Substitutions in a nanobody against a Vibrionaceae DUF2960 protein

The nanobody covered a mostly helical surface of a DUF2960 domain-containing protein from Vibrionaceae, where exposed hydrophobic side chains lay among polar and charged ones. All structures and outcomes here were computed, so they are plausible predictions that no measurement has confirmed.

Target sequence: MSRTIIYTYKNEEKTLTFSYSQYHTIHEAVAAAEGIDLRQYLKMEQQVEAVSSGSKAVRDFRDSHFRKLGFGKITLAKKENRGIGEK

Starting nanobody: EVQLVESGGGLVQPGGSLRLSCAASGFTSGDHGMSWVRQAPGKGLEWIGRIDEDGRTIYNPSLKSLVTISRDNSKNTLYLQMNSLRAEDTATYYCAREEIKDGKISFIWGQGTTVTVSS

Numbering runs sequentially along each chain rather than by an antibody convention. Initially, the binder's framework lay against target Met44, Gln47, Val48, Val51 and Ser52. Of its three variable loops, CDR1 made no steady contact, CDR2 faced the target helix from Asp60 to Lys68, and CDR3 reached from that helix to target Asp37. Each mutant was made from the best design so far, called the parent, and compared with it.

Mutant 1. For D52N+D54I+G103E+S106Y, the predicted binding verdict was unfavorable. In CDR3, Glu103 kept glycine's backbone hydrogen bond to target Asp37 and added a salt bridge to Lys10 and packing on Ile36, while Tyr106 leaned more fully on target Gln40. Neither CDR2 position made steady contact before or after, so the contacts did not explain the decline.

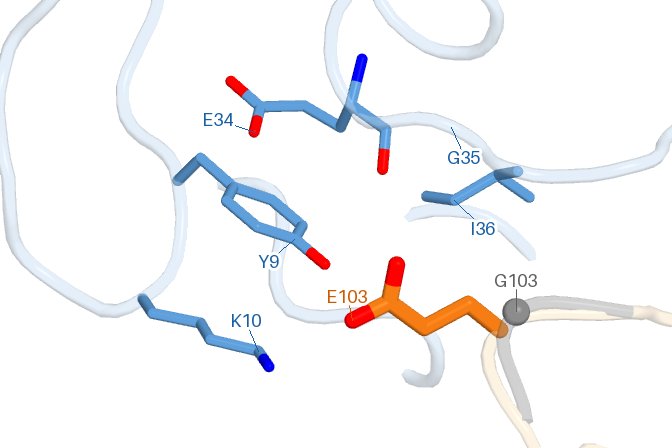
G103E, with the old side chain in gray and the new in orange, beside target Tyr9, Lys10, Glu34 and Ile36 in blue. In every panel, a dashed line is a polar contact in that particular model; the description keeps to bonds found in a majority of the models.

Mutant 2. The binder bearing D52E+E98R was predicted to engage the target far less tightly than the parent, and could not be placed reliably. In CDR3, Glu98 had hydrogen-bonded to target His65. A longer, positive arginine probably suited that site poorly, although the CDR2 substitution may have contributed.

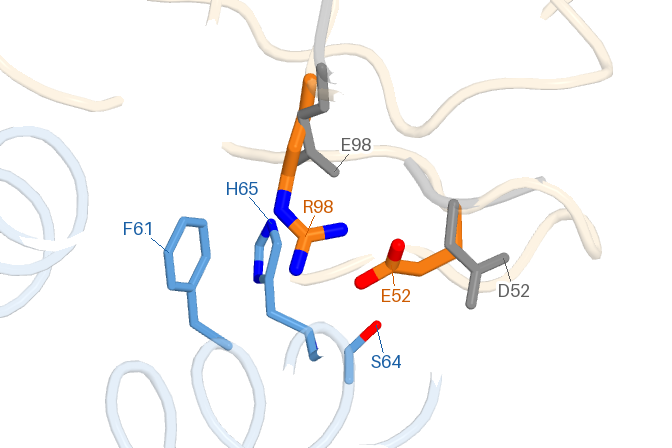
E98R and D52E overlaid on the parent's pose, with target Phe61, Ser64 and His65.

Mutant 3. D52T+I58L+K104Y+I105V seemed to diminish predicted affinity greatly, leaving the binding geometry uncertain. Binder Ile105 had nestled against target Tyr41, His65 and Leu69, and valine, one carbon smaller, may have underfilled that space. The contacts of Ile58 with target Asp60 and Phe61, and of Lys104 with target Asp37, were also at stake.

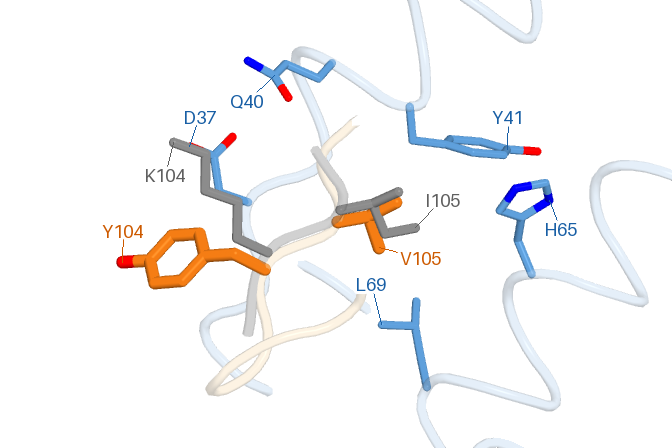
I105V and K104Y with target Asp37, Tyr41, His65 and Leu69.

Mutant 4. The computed verdict on S29I+R56K+G103K+K104P was strongly unfavorable, and no trustworthy complex emerged. Ser29 in CDR1 and Arg56 in CDR2 had lacked steady contacts, whereas Gly103 and Lys104 both met target Asp37. Proline restricts the backbone and may have distorted this part of CDR3.

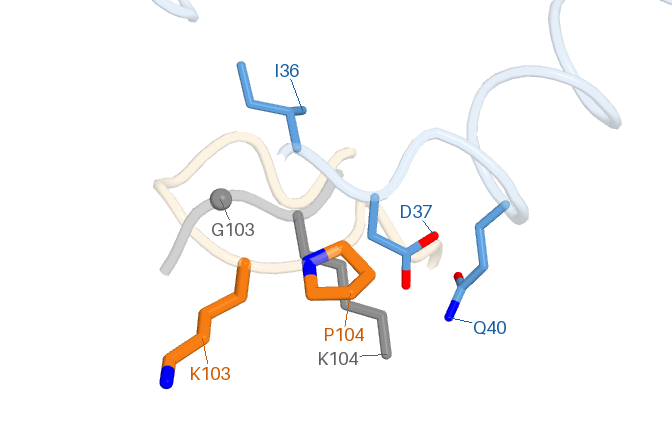
G103K and K104P overlaid on the parent's pose, with target Ile36, Asp37 and Gln40.

Mutant 5. With E98R+I105T, the binder was expected to hold far less tightly than the parent, and its placement was unresolved. Both original residues had touched target His65. Reversing one's charge while making the other smaller and more polar plausibly spoiled that shared patch.

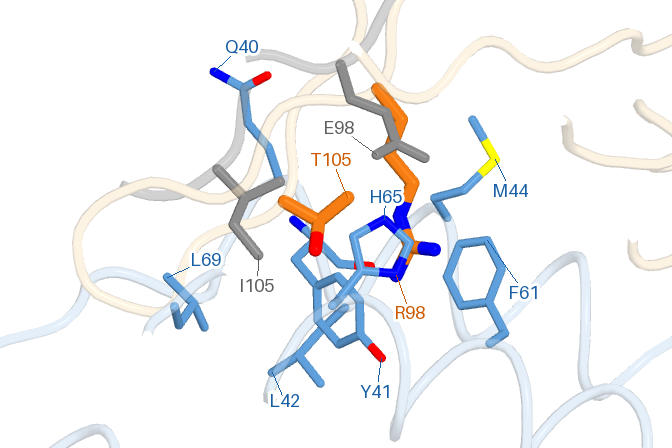
I105T and E98R overlaid on the parent's pose, with target Tyr41, His65 and Leu69.

Mutant 6. D54E+I100W+K104N+I105E appeared to cut modelled affinity sharply, with no dependable structure to inspect. In CDR3, Ile100 had rested on target Lys68 and Leu69. Tryptophan may have crowded that spot, while Glu105 would have brought a charge into largely hydrophobic surroundings.

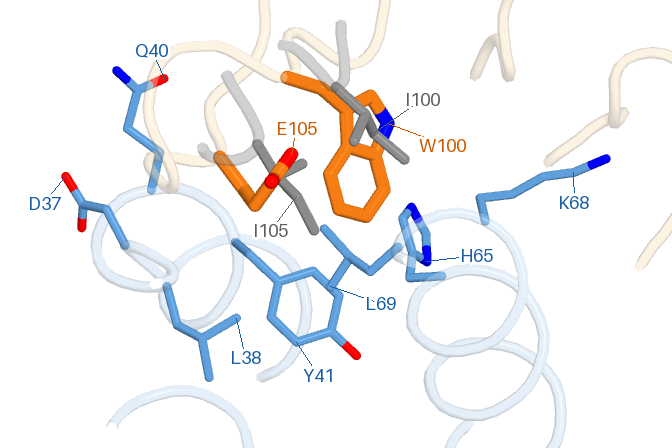
I105E and I100W overlaid on the parent's pose, with target Tyr41, His65, Lys68 and Leu69.

Mutant 7. For E53Q+G103I+I105V+F107Q, the binding prediction was very unfavorable, and the new contacts could not be established. Glutamine lacked both the charge that had paired CDR2's Glu53 with target Lys68 and the ring that CDR3's Phe107 had laid on target Gln40 and Met44. Either loss, or the other substitutions, could have been responsible.

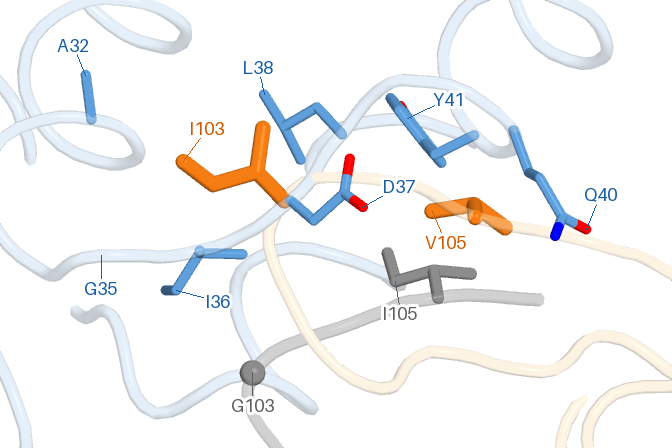
I105V and G103I overlaid on the parent's pose, with target Ile36, Asp37 and Tyr41.

Mutant 8. The binder carrying D54S+G103D was computed to bind much more weakly than the parent, without a reliable orientation. Asp54 had made no steady contact, so suspicion fell on replacing Gly103, the backbone partner of target Asp37. An aspartate might have been repelled by target Glu34 and Asp37.

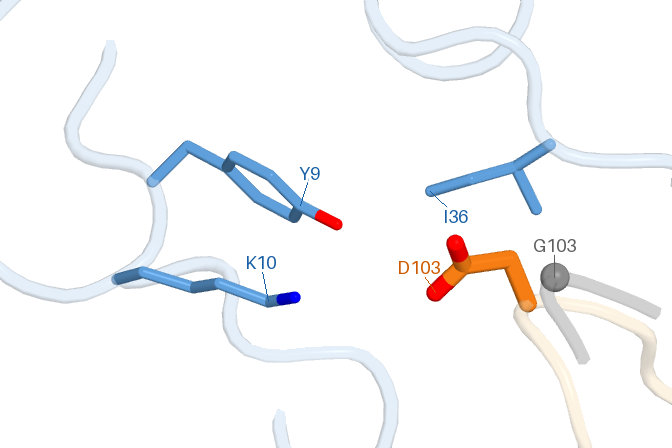
G103D with target Tyr9, Lys10 and Ile36.

Mutant 9. R56K+G103K seemed to enhance predicted affinity, and this mutant became the parent. Lys103 kept the backbone bond to target Asp37, lay along Gly35 and Ile36, and hydrogen-bonded to the backbone of Glu34. Lysine's long hydrocarbon stem and terminal amine plausibly suited this loop. Position 56 still made no steady contact, though its contribution was not isolated. Both substitutions had appeared in mutant 4, implicating S29I, K104P or both in that loss.

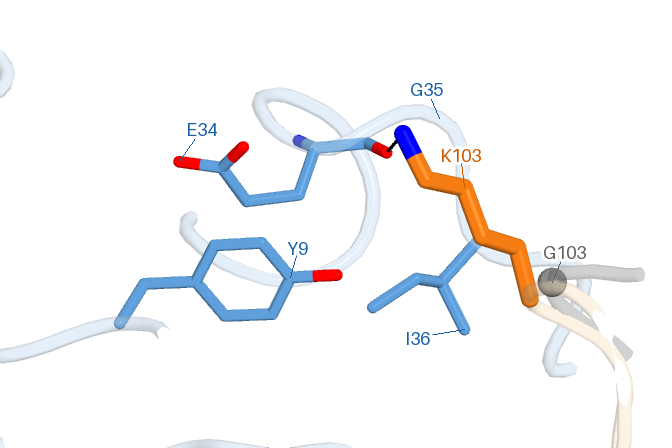
G103K with target Tyr9, Glu34, Gly35 and Ile36.

Mutant 10. For E53D+T57I+D102P+K104S, the predicted verdict was favorable, and all four were carried into the new parent. Asp53 preserved the salt bridge to target Lys68, Ile57 made no steady contact, and Pro102 and Ser104 only grazed the target. The main gains appeared at unchanged binder residues: Asp52 now bonded to target Ser64 and Lys68, and Lys56 paired with target Asp60. Meanwhile, Ile58 lost contact with target Asp60, and Phe107 with target Gln40. A better-seated CDR2 may have outweighed those losses, but no single substitution could be credited.

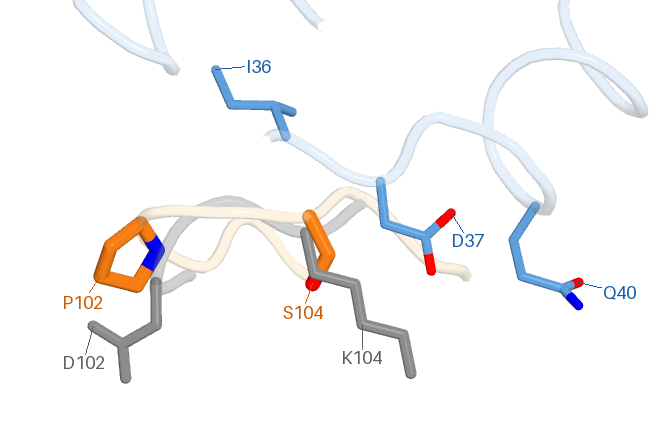
K104S and D102P with target Ile36, Asp37 and Gln40.

Mutant 11. The binder bearing S104K+F107M was predicted to engage less tightly than the new parent. Lys104 regained its packing on target Asp37, and Met107 stayed on target Met44 while adding a backbone hydrogen bond to Gln40. Binder Ile105 also gained contacts. These gains left the decline unexplained, although flexible methionine may have been a poor substitute for a rigid ring.

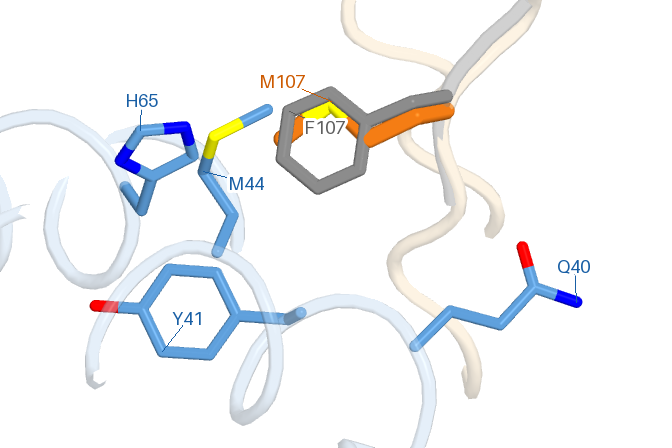
F107M with target Gln40, Tyr41, Met44 and His65.

Mutant 12. D52N+F107W seemed to leave computed affinity about intact, and the parent was retained. Trp107 reached beyond target Met44 to Gln40, Tyr41 and Phe61. Asn52 lost the bond to target Ser64 and held Lys68 by a hydrogen bond in place of a salt bridge. Broader packing may have offset weaker electrostatics, or neither substitution mattered much.

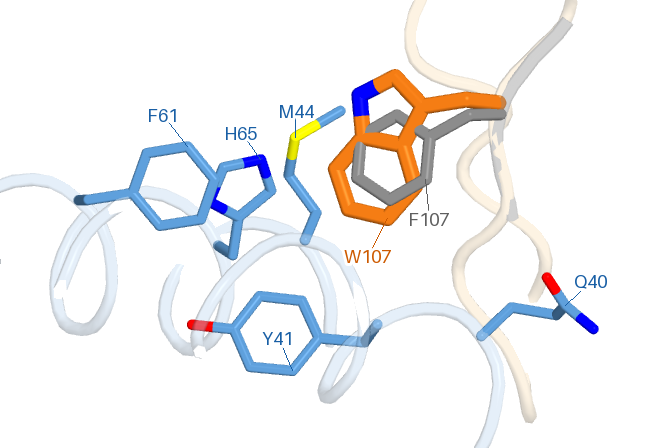
F107W with target Gln40, Tyr41, Met44 and Phe61.

Mutant 13. The modelled verdict on K101F+I105Y was strongly unfavorable, with no credible arrangement of the complex. In CDR3, Lys101 had merely brushed target Leu69, whereas Ile105 had combined its packing with a backbone hydrogen bond to target Tyr41. Tyrosine was probably too bulky for that site.

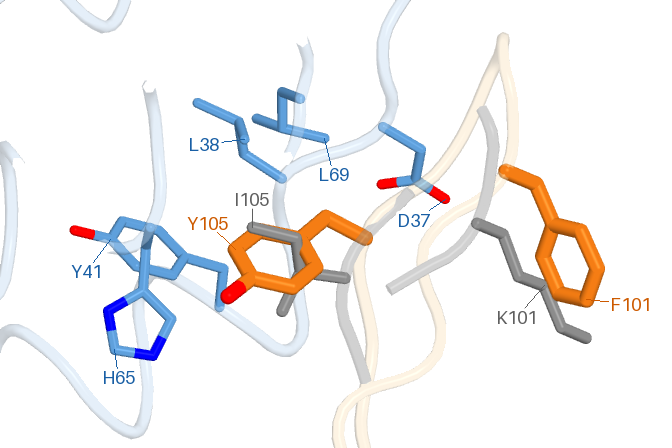
I105Y and K101F with target Asp37, Tyr41, His65 and Leu69.

Mutant 14. With I58N+I100N+K103G+S104V, the binder was expected to hold far less tightly than the parent, and its position was uncertain. Polar asparagines replaced the isoleucines that had rested on target Phe61 and Lys68, while glycine removed the side chain reaching target Tyr9 and Glu34. Several losses probably added up.

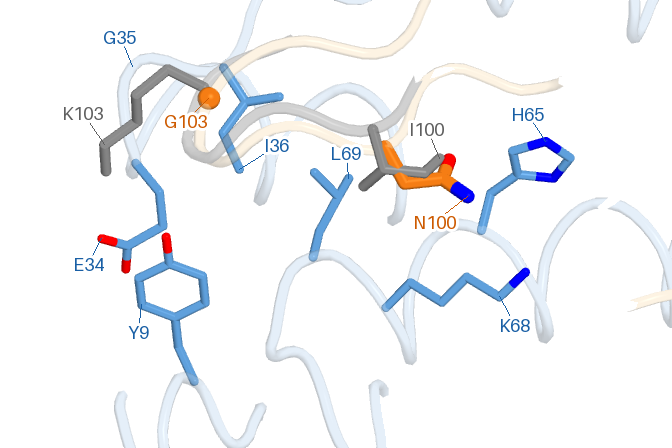
K103G and I100N with target Tyr9, Glu34, Ile36 and Lys68.

Mutant 15. R50W+D52W appeared to diminish predicted affinity. Both CDR2 tryptophans lay against target Phe61 and His65, but the original hydrogen bonds to Ser64 and the salt bridge from position 52 to Lys68 disappeared. Binder Lys56 and Ile58 also lost their partners, Asp60 and Phe61. Aromatic bulk apparently could not replace this polar network.

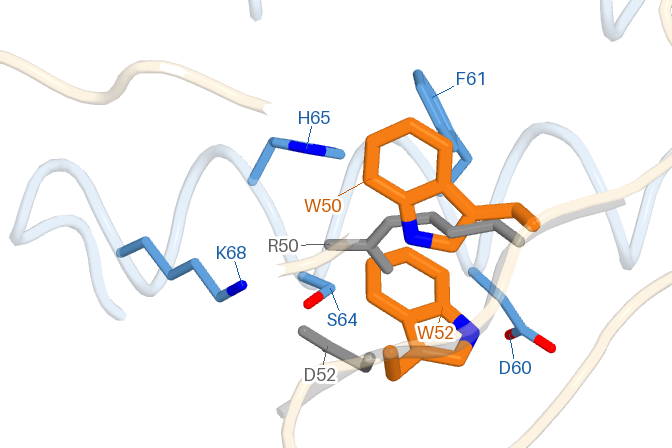
R50W and D52W with target Asp60, Phe61, Ser64, His65 and Lys68.

Mutant 16. For E98T+S104E, the computed verdict was heavily unfavorable. Neither new residue touched the target steadily, and hydrogen bonds from Arg50 to target Ser64 and from Lys103 to target Tyr9 vanished. Since Ser104 had made only glancing contact, the likelier cause was losing Glu98, with its bond to target His65 and salt bridge to Lys68.

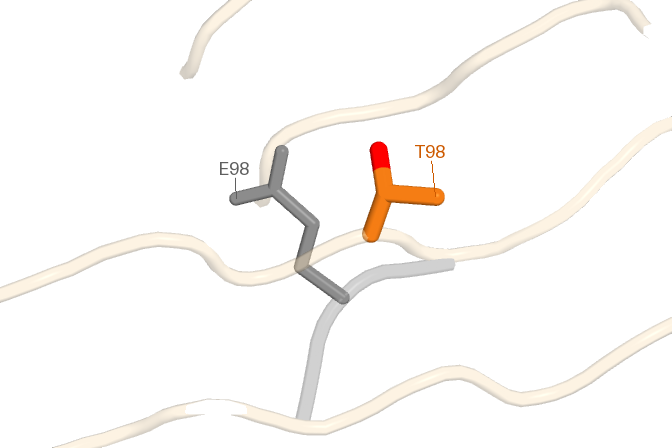
E98T with the parent overlaid on the mutant's pose and no target residue near enough to draw.

Mutant 17. The binder carrying P102D+S106N was predicted to engage about as tightly as the parent, which stayed in place. In CDR3, Asp102 exchanged proline's light contacts for a salt bridge to target Lys10, and Asn106 touched target Gln40 as serine had. Binder Lys103 now also lay near Lys10, and that repulsion may have cancelled any gain.

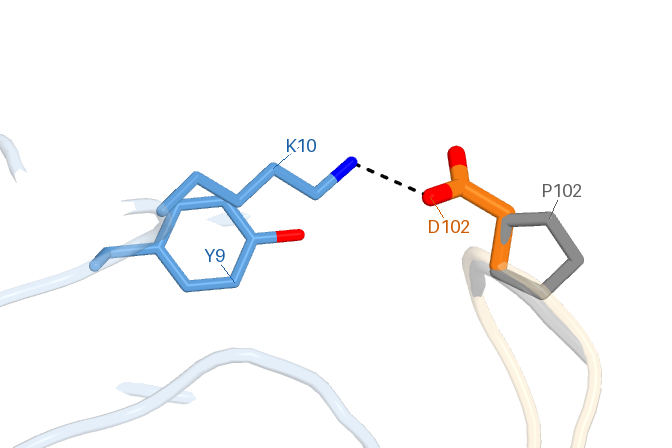
P102D with target Tyr9 and Lys10.

Mutant 18. R50G+I100L+S104G+I105A seemed to reduce modelled affinity severely, and no reliable binding mode was found. Glycine removed the Arg50 side chain that had met target Phe61, Ser64 and His65, while alanine stripped away most of Ile105. Lost packing and more flexible loops were both plausible causes.

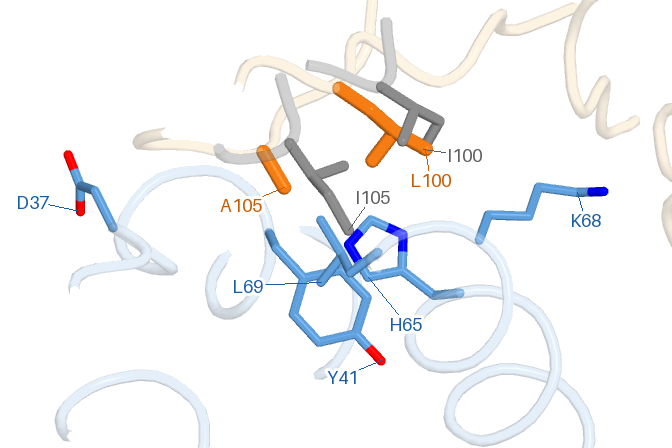
I105A and I100L with target Tyr41, His65, Lys68 and Leu69.

Mutant 19. For H32Y+E98D+I100V+K101T, the predicted verdict was neutral, and the parent was kept. Asp98 preserved the hydrogen bond to target His65 without the salt bridge to Lys68, suggesting that the histidine contact mattered more. Val100 touched target Lys68 and Leu69, Thr101 still skimmed Leu69, and Tyr32 in CDR1 made no steady contact. Elsewhere, Ile58 regained target Asp60, while Lys103 lost target Tyr9 and Ile36.

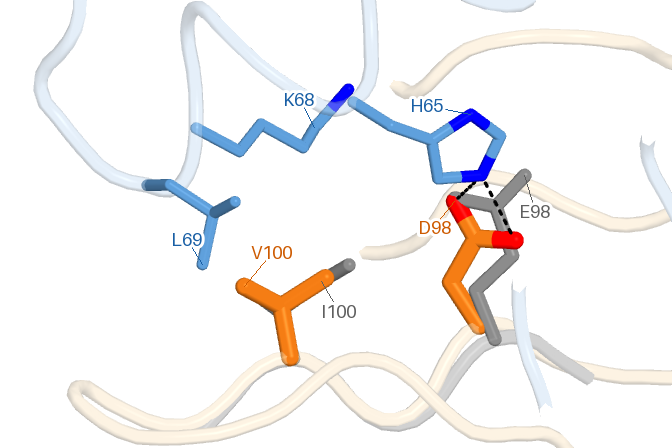
E98D and I100V with target His65, Lys68 and Leu69.

The best design overall was mutant 10, which carried E53D+R56K+T57I+D102P+G103K+K104S and was predicted to bind far better than the starting nanobody, with a confidently modelled interface.

Final sequence: EVQLVESGGGLVQPGGSLRLSCAASGFTSGDHGMSWVRQAPGKGLEWIGRIDDDGKIIYNPSLKSLVTISRDNSKNTLYLQMNSLRAEDTATYYCAREEIKPKSISFIWGQGTTVTVSS

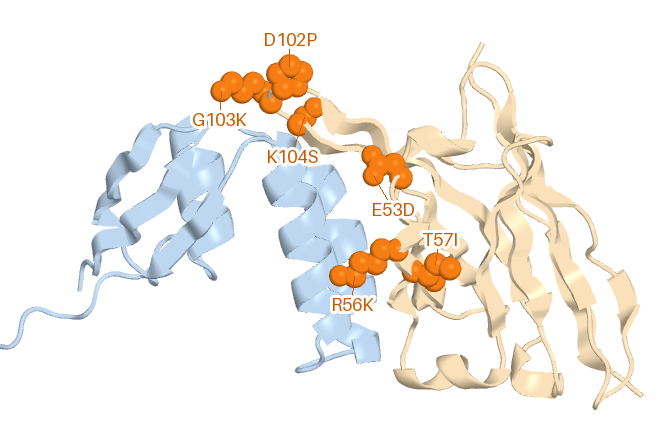
The final complex, with the target in pale blue, the binder in pale orange and side chains that differ from the start as orange spheres.

The predictions favored a binder that combined hydrophobic packing with well-placed charges. Framework Val37 and Trp109 joined Phe107 around target Met44, and Trp47 covered target Gln47, Val48 and Val51, although the framework was never varied. Position 107 appeared to accept either phenylalanine or tryptophan, and position 100 a branched hydrophobic residue such as isoleucine or valine. Isoleucine looked especially important at 105, against target Tyr41, His65 and Leu69: every mutant that replaced it fared far worse, though each also carried other substitutions.

Among the polar contacts, the predictions favored an acidic residue at 98 for target His65, Arg50 beside target Ser64, aspartates at 52 and 53 for target Lys68, Lys56 for target Asp60, and Lys103 along the target stretch from Glu34 to Asp37. They argued against acids at 103, proline at 104, paired tryptophans at 50 and 52, and removing the acid at 98. Extra contacts alone were a poor guide, since several mutants gained them without any improvement in predicted binding.